Scientist: What makes this site hard to bind? The target is an M23 family metallopeptidase from Paracoccus, possibly one domain of it.

Target sequence: MAANAGTAVNAAGGGTVAAITRDTSGVPIVVVRHEGDLMTVYTGLDGLNVAKGDQVSAGQSIGTAGSGGFVHFEVRRGFESVNPEGYLN

Starting binder, 71 residues: GIMRAKILIRGRVPMRLESEFDPDDEEDRENVMVAIITAADRLPGEPEIKFEIDEPDKEKMEEYLDRYRSR

A model of the two together, with the target as the first chain:
């Protein structure tokens, strides 16, 4: 997903911030766990508005897009990436 | 308890990640593994994932990784 730096990145649905990993530069990968063993994964963020354990609502800002100009979004059931079209909205 | 784990994803361009999670909590291990696998899947090939953490936690994480890759 292409985005200008600083653009808000919003949670695709309600859930709990389940994991945050960071590279050595501090760039995060955020996992939000939803009902039904479903997770959404967000990368390419510059800053975060949430911490592990926080509950989020659909559309709630989790952070801002980084200067890379691209935010990556995946939907996973367990460890398997799945088609996001069926789980968005 | 909660630990700070370091993960090395070895590909053409190495990627180093750091995360805090409870290795005794199965759900927490799964959540962190999802983040790691997502990062690795964006790299070409099947990059090697190394957990720079102490046993037995290293074995637990490697077991989850093996399950993903062995299909």
């Amino acid at each position: 997903m292409a985005a200008n730096a600083g653009t808000a990145v919003n949670a695709a649905g309600g859930g709990t911030v389940a994991a945050i990993t960071r590279d050595t530069s501090g760039v995060p990968i955020v996992v939000v766990r939803h009902e039904g063993d479903l997770m959404t994964v967000y990368t390419g963020l510059d800053g975060l508005n949430v911490a592990k354990g926080d509950q989020v609502s659909a559309g709630q800002s989790i952070g801002t897009a980084g200067s890379g100009g691209f935010v990556h979004f995946e939907v996973r059931r367990g460890f398997e990436s799945v088609n996001p079209e069926g789980y968005l909205n | 308890g909660i630990m700070r784990a370091k993960i090395l994803i070895r590909g053409r361009v190495p990627m180093r990640l750091e995360s805090e999670f409870d290795p005794d909590d199965e759900e927490d291990r799964e959540n962190v593994m999802v983040a790691i696998i997502t990062a690795a899947d964006r790299l070409p090939g099947e990059p090697e994932i190394k957990f720079e953490i102490d046993e037995p936690d290293k074995e637990k994480m490697e077991e989850y990784l093996d399950r993903y890759r062995s299909r």

Colleague: It mixes charge and grease. The target's strands present basic R22, R33 and R76 beside acidic D23 and E74, with I29, V31, M39 and V41 among them, while its loops add K52, D37, E80 and an exposed F79. A binder has to pair the charges and still cover the greasy patches. The starting design uses its second strand, residues 16 to 20, along the target's 20 to 24 stretch, and its first helix, residues 27 to 42, across the rest. Y64 and Y68, on the second helix, reach F79. Structures and outcomes here are all computed; no assay stands behind them.

Scientist: Then I'll compare each variant with the reference, meaning the best design so far. Begin on the binder's second strand. Rate R16T: helps, hurts, or neutral?

Colleague: Neutral, by prediction, so the reference stays. R16 packs against the target's T24. T16 still does, and adds a backbone-backbone H-bond there. The long, charged side chain is probably not essential at this spot.

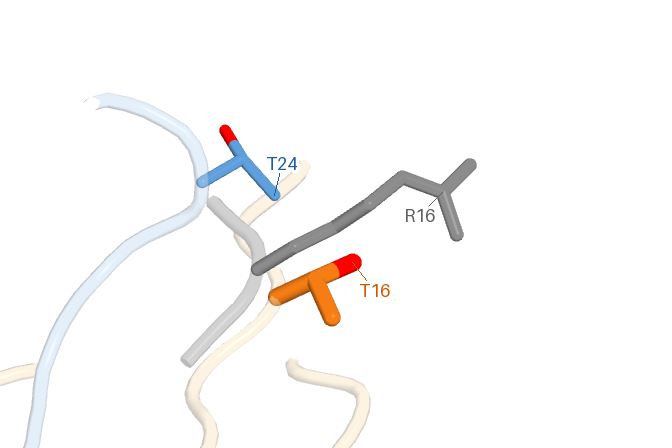
Close-up of R16T, with the old side chain in gray, the new one in orange and the target's T24 in blue. Each close-up shows one of several predicted models, with close polar atoms joined by dashes; the description keeps to bonds found in a majority of the models.

Scientist: What is the net effect on binding when the reference is altered to give V13E, in the loop before that strand?

Colleague: No net effect is predicted, and the reference is unchanged. Neither V13 nor E13 holds a steady contact with the target, which likely explains the indifference. R16 gains a backbone-backbone H-bond with T24, without a visible benefit.

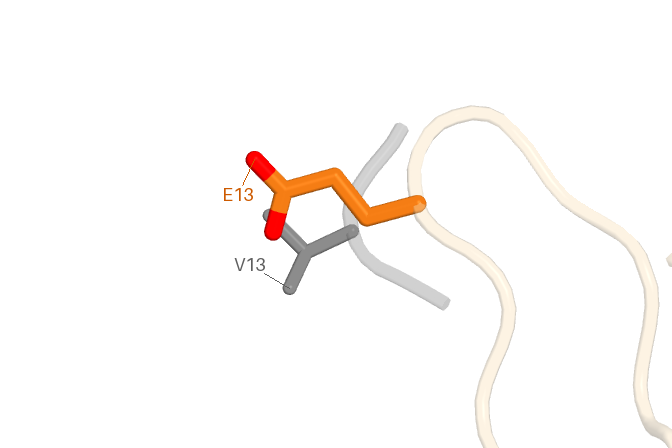
Close-up of V13E, where no target residue is close enough to be drawn.

Scientist: Now two edits on the first helix. Statement: E27L/D41E would impair recognition of the target. True?

Colleague: Not true; recognition is predicted to hold steady, and the reference stays. E27 packs on the target's R33 and forms a salt bridge with it; L27 keeps only the packing. E41 keeps D41's salt bridge with R76, though it sits near the like-charged E74. Elsewhere E30 loses M39, and V34 loses V31 and R76. With two edits at once, the contributions can't be separated.

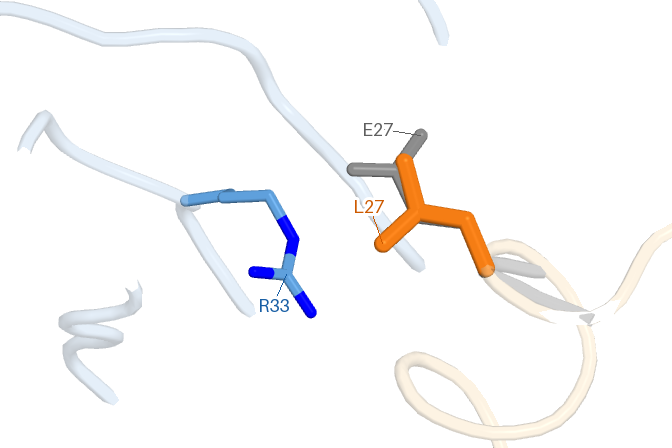
Close-up of E27L from the variant E27L/D41E, with the target's R33.

Scientist: So take E27L alone. Helps, hurts, or neutral?

Colleague: Neutral again in the model, and not carried forward. The salt bridge with R33 goes and the packing remains. My inference is that the lost charge is affordable because the binder's E30 also pairs with R33.

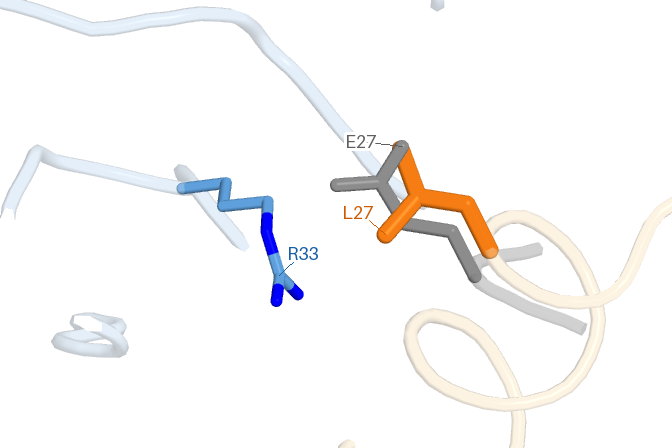
Close-up of E27L as a single edit, with the target's R33.

Scientist: What does D41N, near the end of the first helix, do to binding overall?

Colleague: No net effect, as computed; the reference stands. D41 forms a salt bridge with R76, whereas N41, polar but uncharged, makes only slight contact with it. Two contacts appear elsewhere: T38 H-bonds to the target's E74, and R16 pairs backbone to backbone with T24. They may offset the lost bridge.

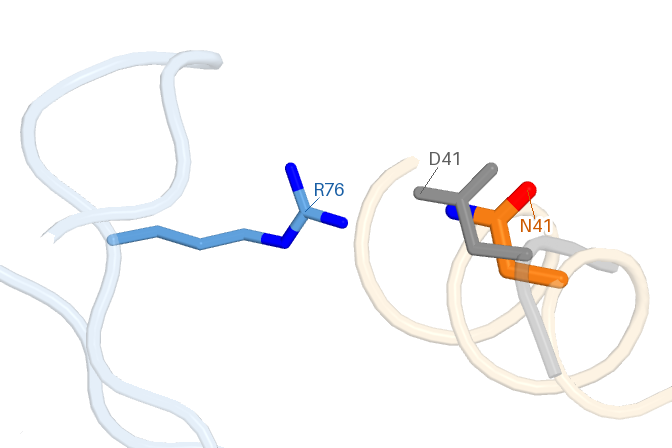
Close-up of D41N, with the target's R76.

Scientist: Statement: L17A/D28R would impair recognition of the target. True?

Colleague: True, recognition is predicted to be impaired, and by a large margin. The reference stays. L17, on the second strand, packs on D23 and I29; D28, on the first helix, forms a salt bridge with K52. The variant has no reliable predicted pose, so its new contacts can't be read. Arginine would put like charge opposite K52, a plausible problem, but alanine also removes greasy bulk, and the pair doesn't say which matters.

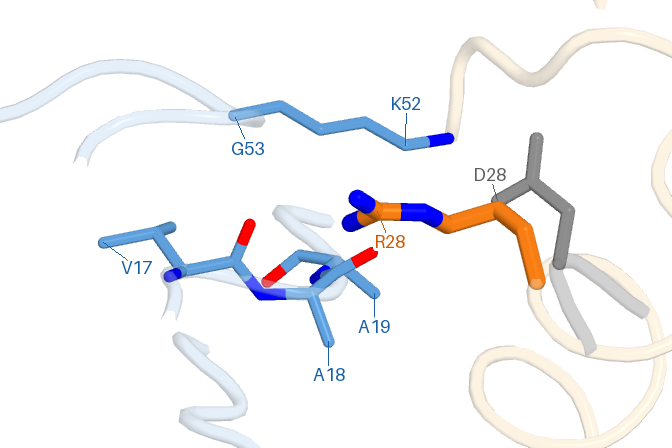
Close-up of D28R from the variant L17A/D28R, laid onto the earlier design's pose, with the target's V17, A18, A19, K52 and G53.

Scientist: Back to the second strand. Rate E20Y: helps, hurts, or neutral?

Colleague: Neutral, the predictions say, so there is no change of reference. E20 meets K52 through a backbone H-bond, and Y20 keeps it. Since the backbone makes that contact, the side chain is probably free to vary here.

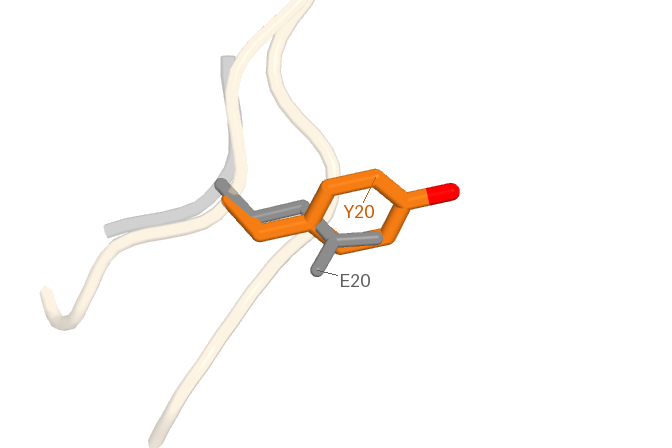
Close-up of E20Y, where no target residue is close enough to be drawn.

Scientist: And the net effect of M33I, on the first helix?

Colleague: None predicted; the reference stays. M33 packs on the target's F79, and the shorter I33 has no steady contact. V34, I37, Y64 and Y68 also cover F79, so the loss is probably absorbed. R16 again gains its backbone H-bond with T24.

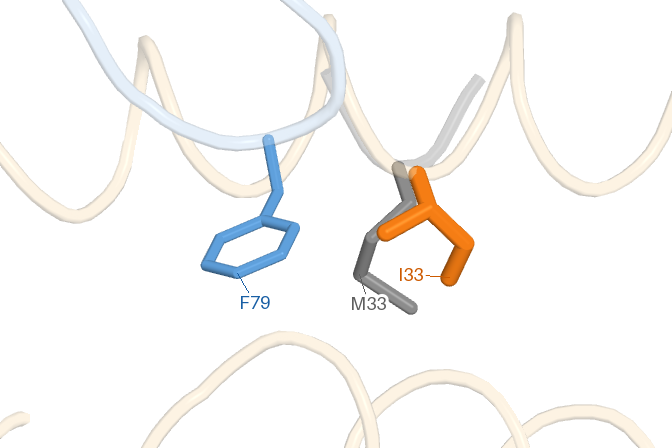
Close-up of M33I, with the target's F79.

Scientist: Next door, then. Statement: V34F would impair recognition of the target. True?

Colleague: True, the model expects impaired recognition, a plain loss, and V34 is retained. V34 packs on V31, M39, R76 and F79; F34 keeps only M39. E30, M33 and I37 also lose F79, while R42 picks up T43 and R16 pairs with T24. The bulkier ring probably doesn't fit where valine does.

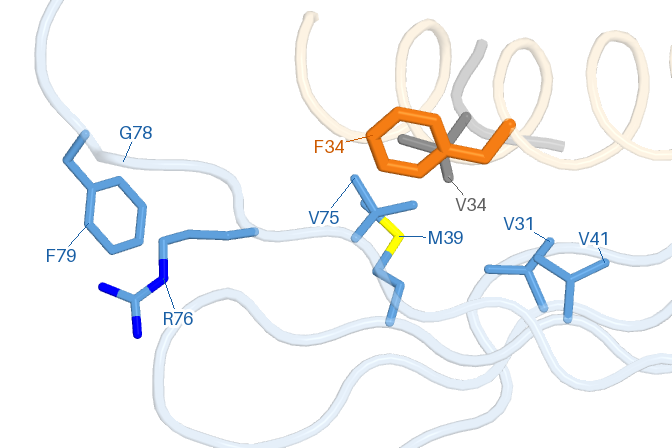
Close-up of V34F, with the target's V31, M39, V41, V75, R76, G78 and F79.

Scientist: Two strand edits together, E18A/E20M: helps, hurts, or neutral?

Colleague: Hurts, and badly, by prediction; the reference stays. E18 shares a backbone-backbone H-bond with R22, and E20 has its backbone H-bond to K52. No trustworthy pose comes out for the variant, so the fate of those bonds is unknown. E20Y is neutral, so glutamate itself isn't required at 20. The contacts don't explain the size of this loss.

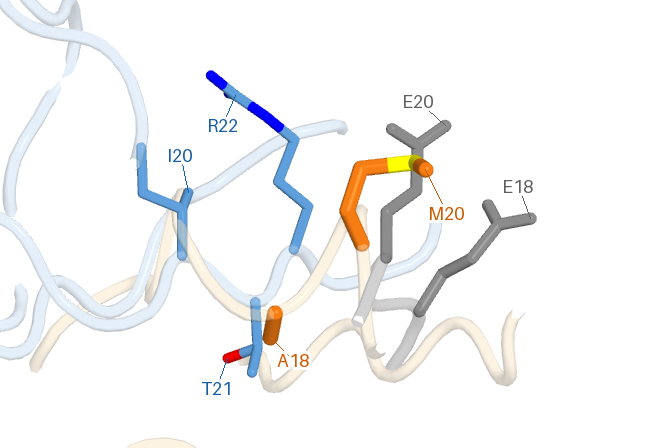
Close-up of E18A and E20M, laid onto the earlier design's pose, with the target's I20, T21 and R22.

Scientist: D28 came up earlier only as half of a pair. What is the net effect of D28Y alone?

Colleague: A net loss in predicted binding, and a large one; D28 stays in the reference. Its salt bridge with K52 is the contact at stake, and the variant's pose is too uncertain to show what replaces it. Tyrosine carries no negative charge to pair with the lysine, which is the likeliest reason. This edit stands alone, so position 28 clearly matters in the model.

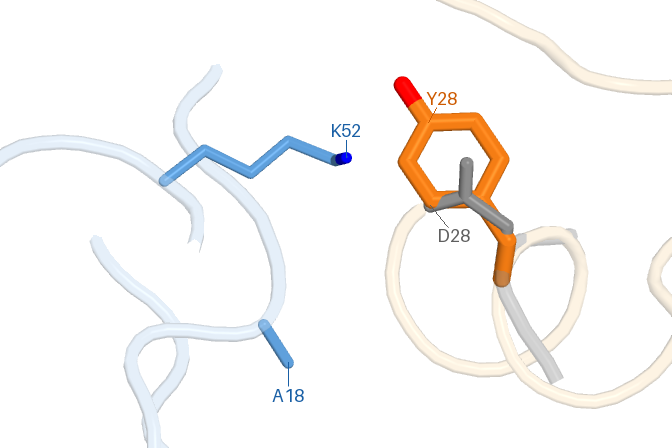
Close-up of D28Y, with the target's A18 and K52.

Scientist: And E18 by itself? Statement: E18K would impair recognition of the target. True?

Colleague: Not true; recognition is expected to stay steady, with the reference unchanged. K18 keeps the backbone-backbone H-bond with R22, and R16 gains one with T24. Even a reversed charge is tolerated, probably because the backbone does the work at 18.

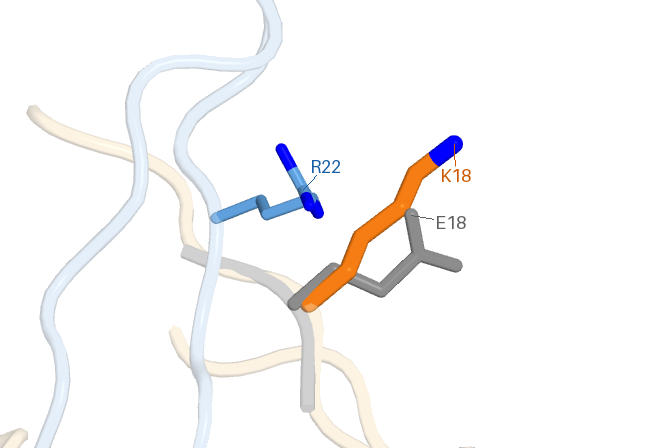
Close-up of E18K, with the target's R22.

Scientist: Rate F21K/A39V, one edit on the second strand and one on the first helix: helps, hurts, or neutral?

Colleague: Hurts, with a large predicted loss, so neither is kept. F21 only grazes K52, and A39 only grazes I29. The variant's pose can't be relied on. Lysine at 21 would bring like charge towards K52, but the pair leaves the blame open, and such light contacts don't account for so large a drop.

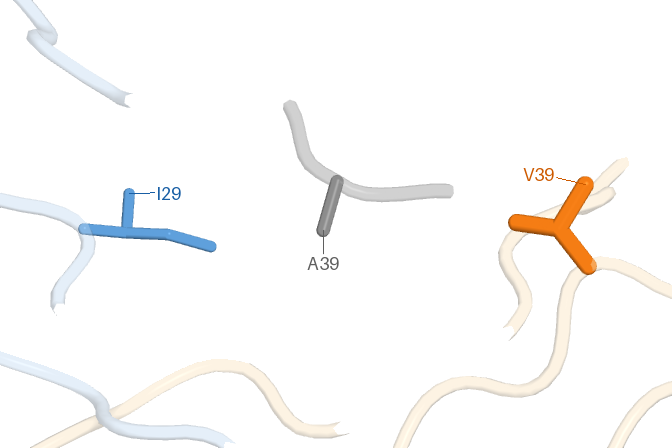
Close-up of A39V from the variant F21K/A39V, laid onto the earlier design's pose, with the target's I29.

Scientist: Over to the second helix. What is the net effect of Y64V?

Colleague: A net gain in predicted binding, so V64 joins the reference. Y64 packs on the target's F79, and V64 still does. A35 gains I29, but E30 loses its salt bridge with R33 and its packing on M39, along with its closeness to like-charged D37. An aromatic ring seems unnecessary at 64; the contacts don't show why valine is better.

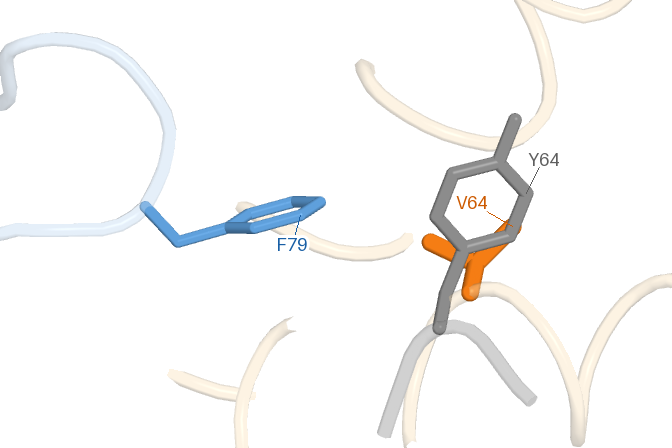
Close-up of Y64V, with the target's F79.

Scientist: On that new reference, a statement: F21I/E59A would impair recognition of the target. True?

Colleague: Not true; recognition is predicted to improve, and both edits are carried forward. I21 touches K52 as lightly as F21 did, and position 59, on the second helix, has no steady contact before or after. A35 loses I29. Nothing at the interface explains the gain, and it can't be assigned to either edit.

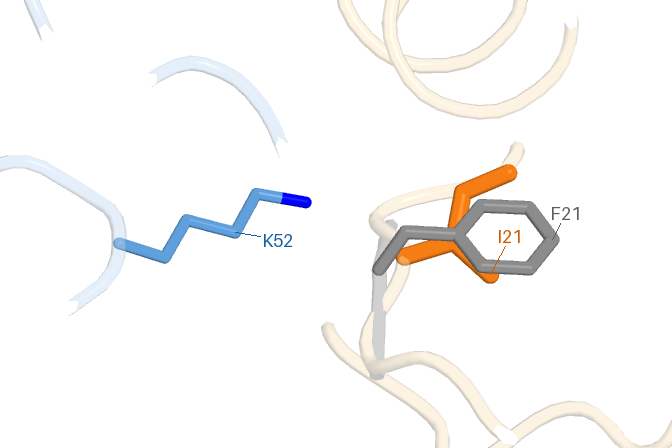
Close-up of F21I from the variant F21I/E59A, with the target's K52.

Scientist: D41E returns, this time alone and on the updated reference. Helps, hurts, or neutral?

Colleague: Helps, according to the predictions, and E41 enters the reference. Both acids form the salt bridge with R76, and E41 also sits near like-charged E74. E30 loses F79 and comes close to D37. The longer acid may suit R76 better, but the listed contacts don't prove it. Beside E27L, on the starting design, the same edit gave no gain.

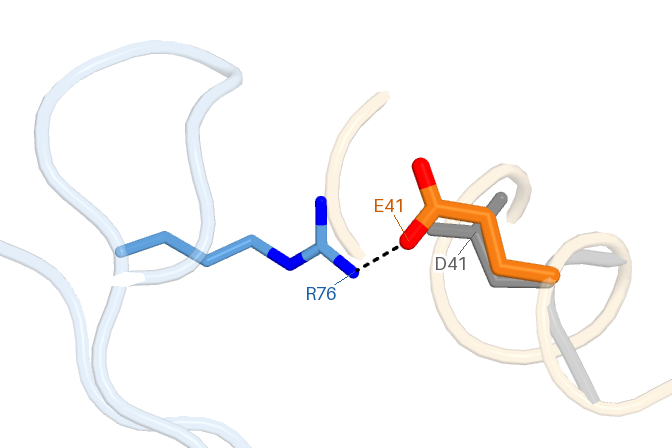
Close-up of D41E, with the target's R76.

Scientist: What is the net effect of R16T/E26P, the second edit being on the first helix?

Colleague: No net effect in the model; the reference stays. R16 now lies only loosely against R22, D23 and T24, while T16 packs on T24. Position 26 has no steady contact with either residue, so little change there is unsurprising.

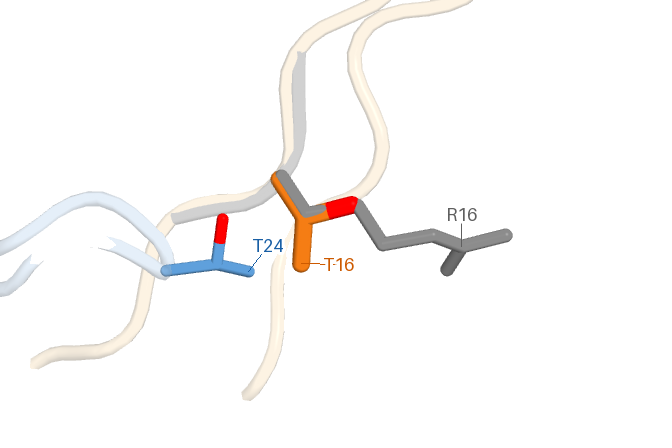
Close-up of R16T from the variant R16T/E26P, with the target's T24.

Scientist: Without the proline, then. Statement: R16T would impair recognition of the target. True?

Colleague: Not true; predicted recognition is steady, and R16 remains. T16 packs on T24, and E30 is no longer close to D37. As on the starting design, threonine seems an adequate substitute, not an improvement.

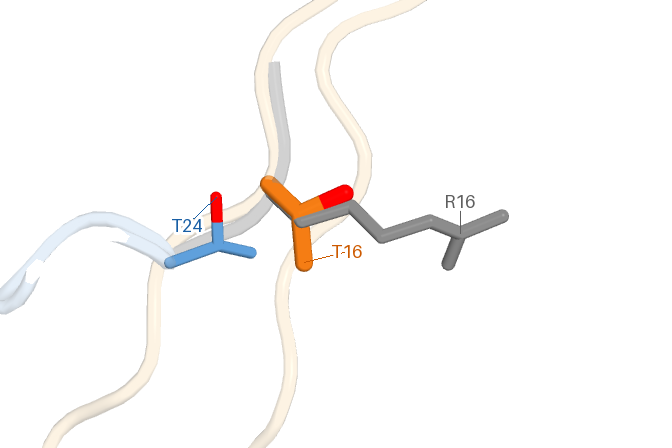
Close-up of R16T as a single edit on the later reference, with the target's T24.

Scientist: Which design comes out best?

Colleague: The one carrying Y64V, F21I/E59A and D41E, predicted to be far better than the start, with a confident modelled interface. E30 again pairs with R33, and R71 forms a salt bridge with the target's E80.

Final design: GIMRAKILIRGRVPMRLESEIDPDDEEDRENVMVAIITAAERLPGEPEIKFEIDEPDKAKMEEVLDRYRSR

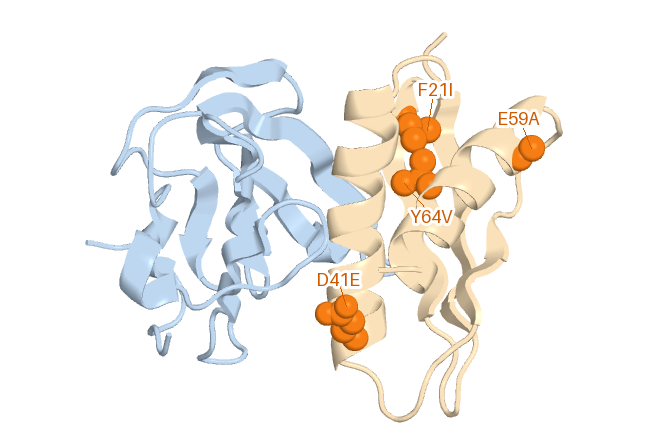
The whole final complex, with the target in pale blue, the binder in pale orange and the side chains that differ from the start as orange spheres.

Scientist: So what does this target want from a binder?

Colleague: The predictions favor an acid at 28, facing K52: D28Y alone loses heavily, and so does the pair containing D28R. At 41, facing R76, they favor glutamate on the later reference, though asparagine is tolerated on the starting design. At 34, keep a compact greasy residue such as valine for V31, M39 and F79, and avoid phenylalanine. At 64, valine is preferred to tyrosine against F79.

Other positions are more forgiving. Leucine is tolerated at 27, isoleucine at 33 and threonine at 16. On the strand, E18K and E20Y are each neutral, consistent with backbone pairing to R22 and K52, but E18A/E20M together is best avoided. So are L17A/D28R and F21K/A39V, with the share of L17A, F21K and A39V unresolved. F21I and E59A are favored only as a pair.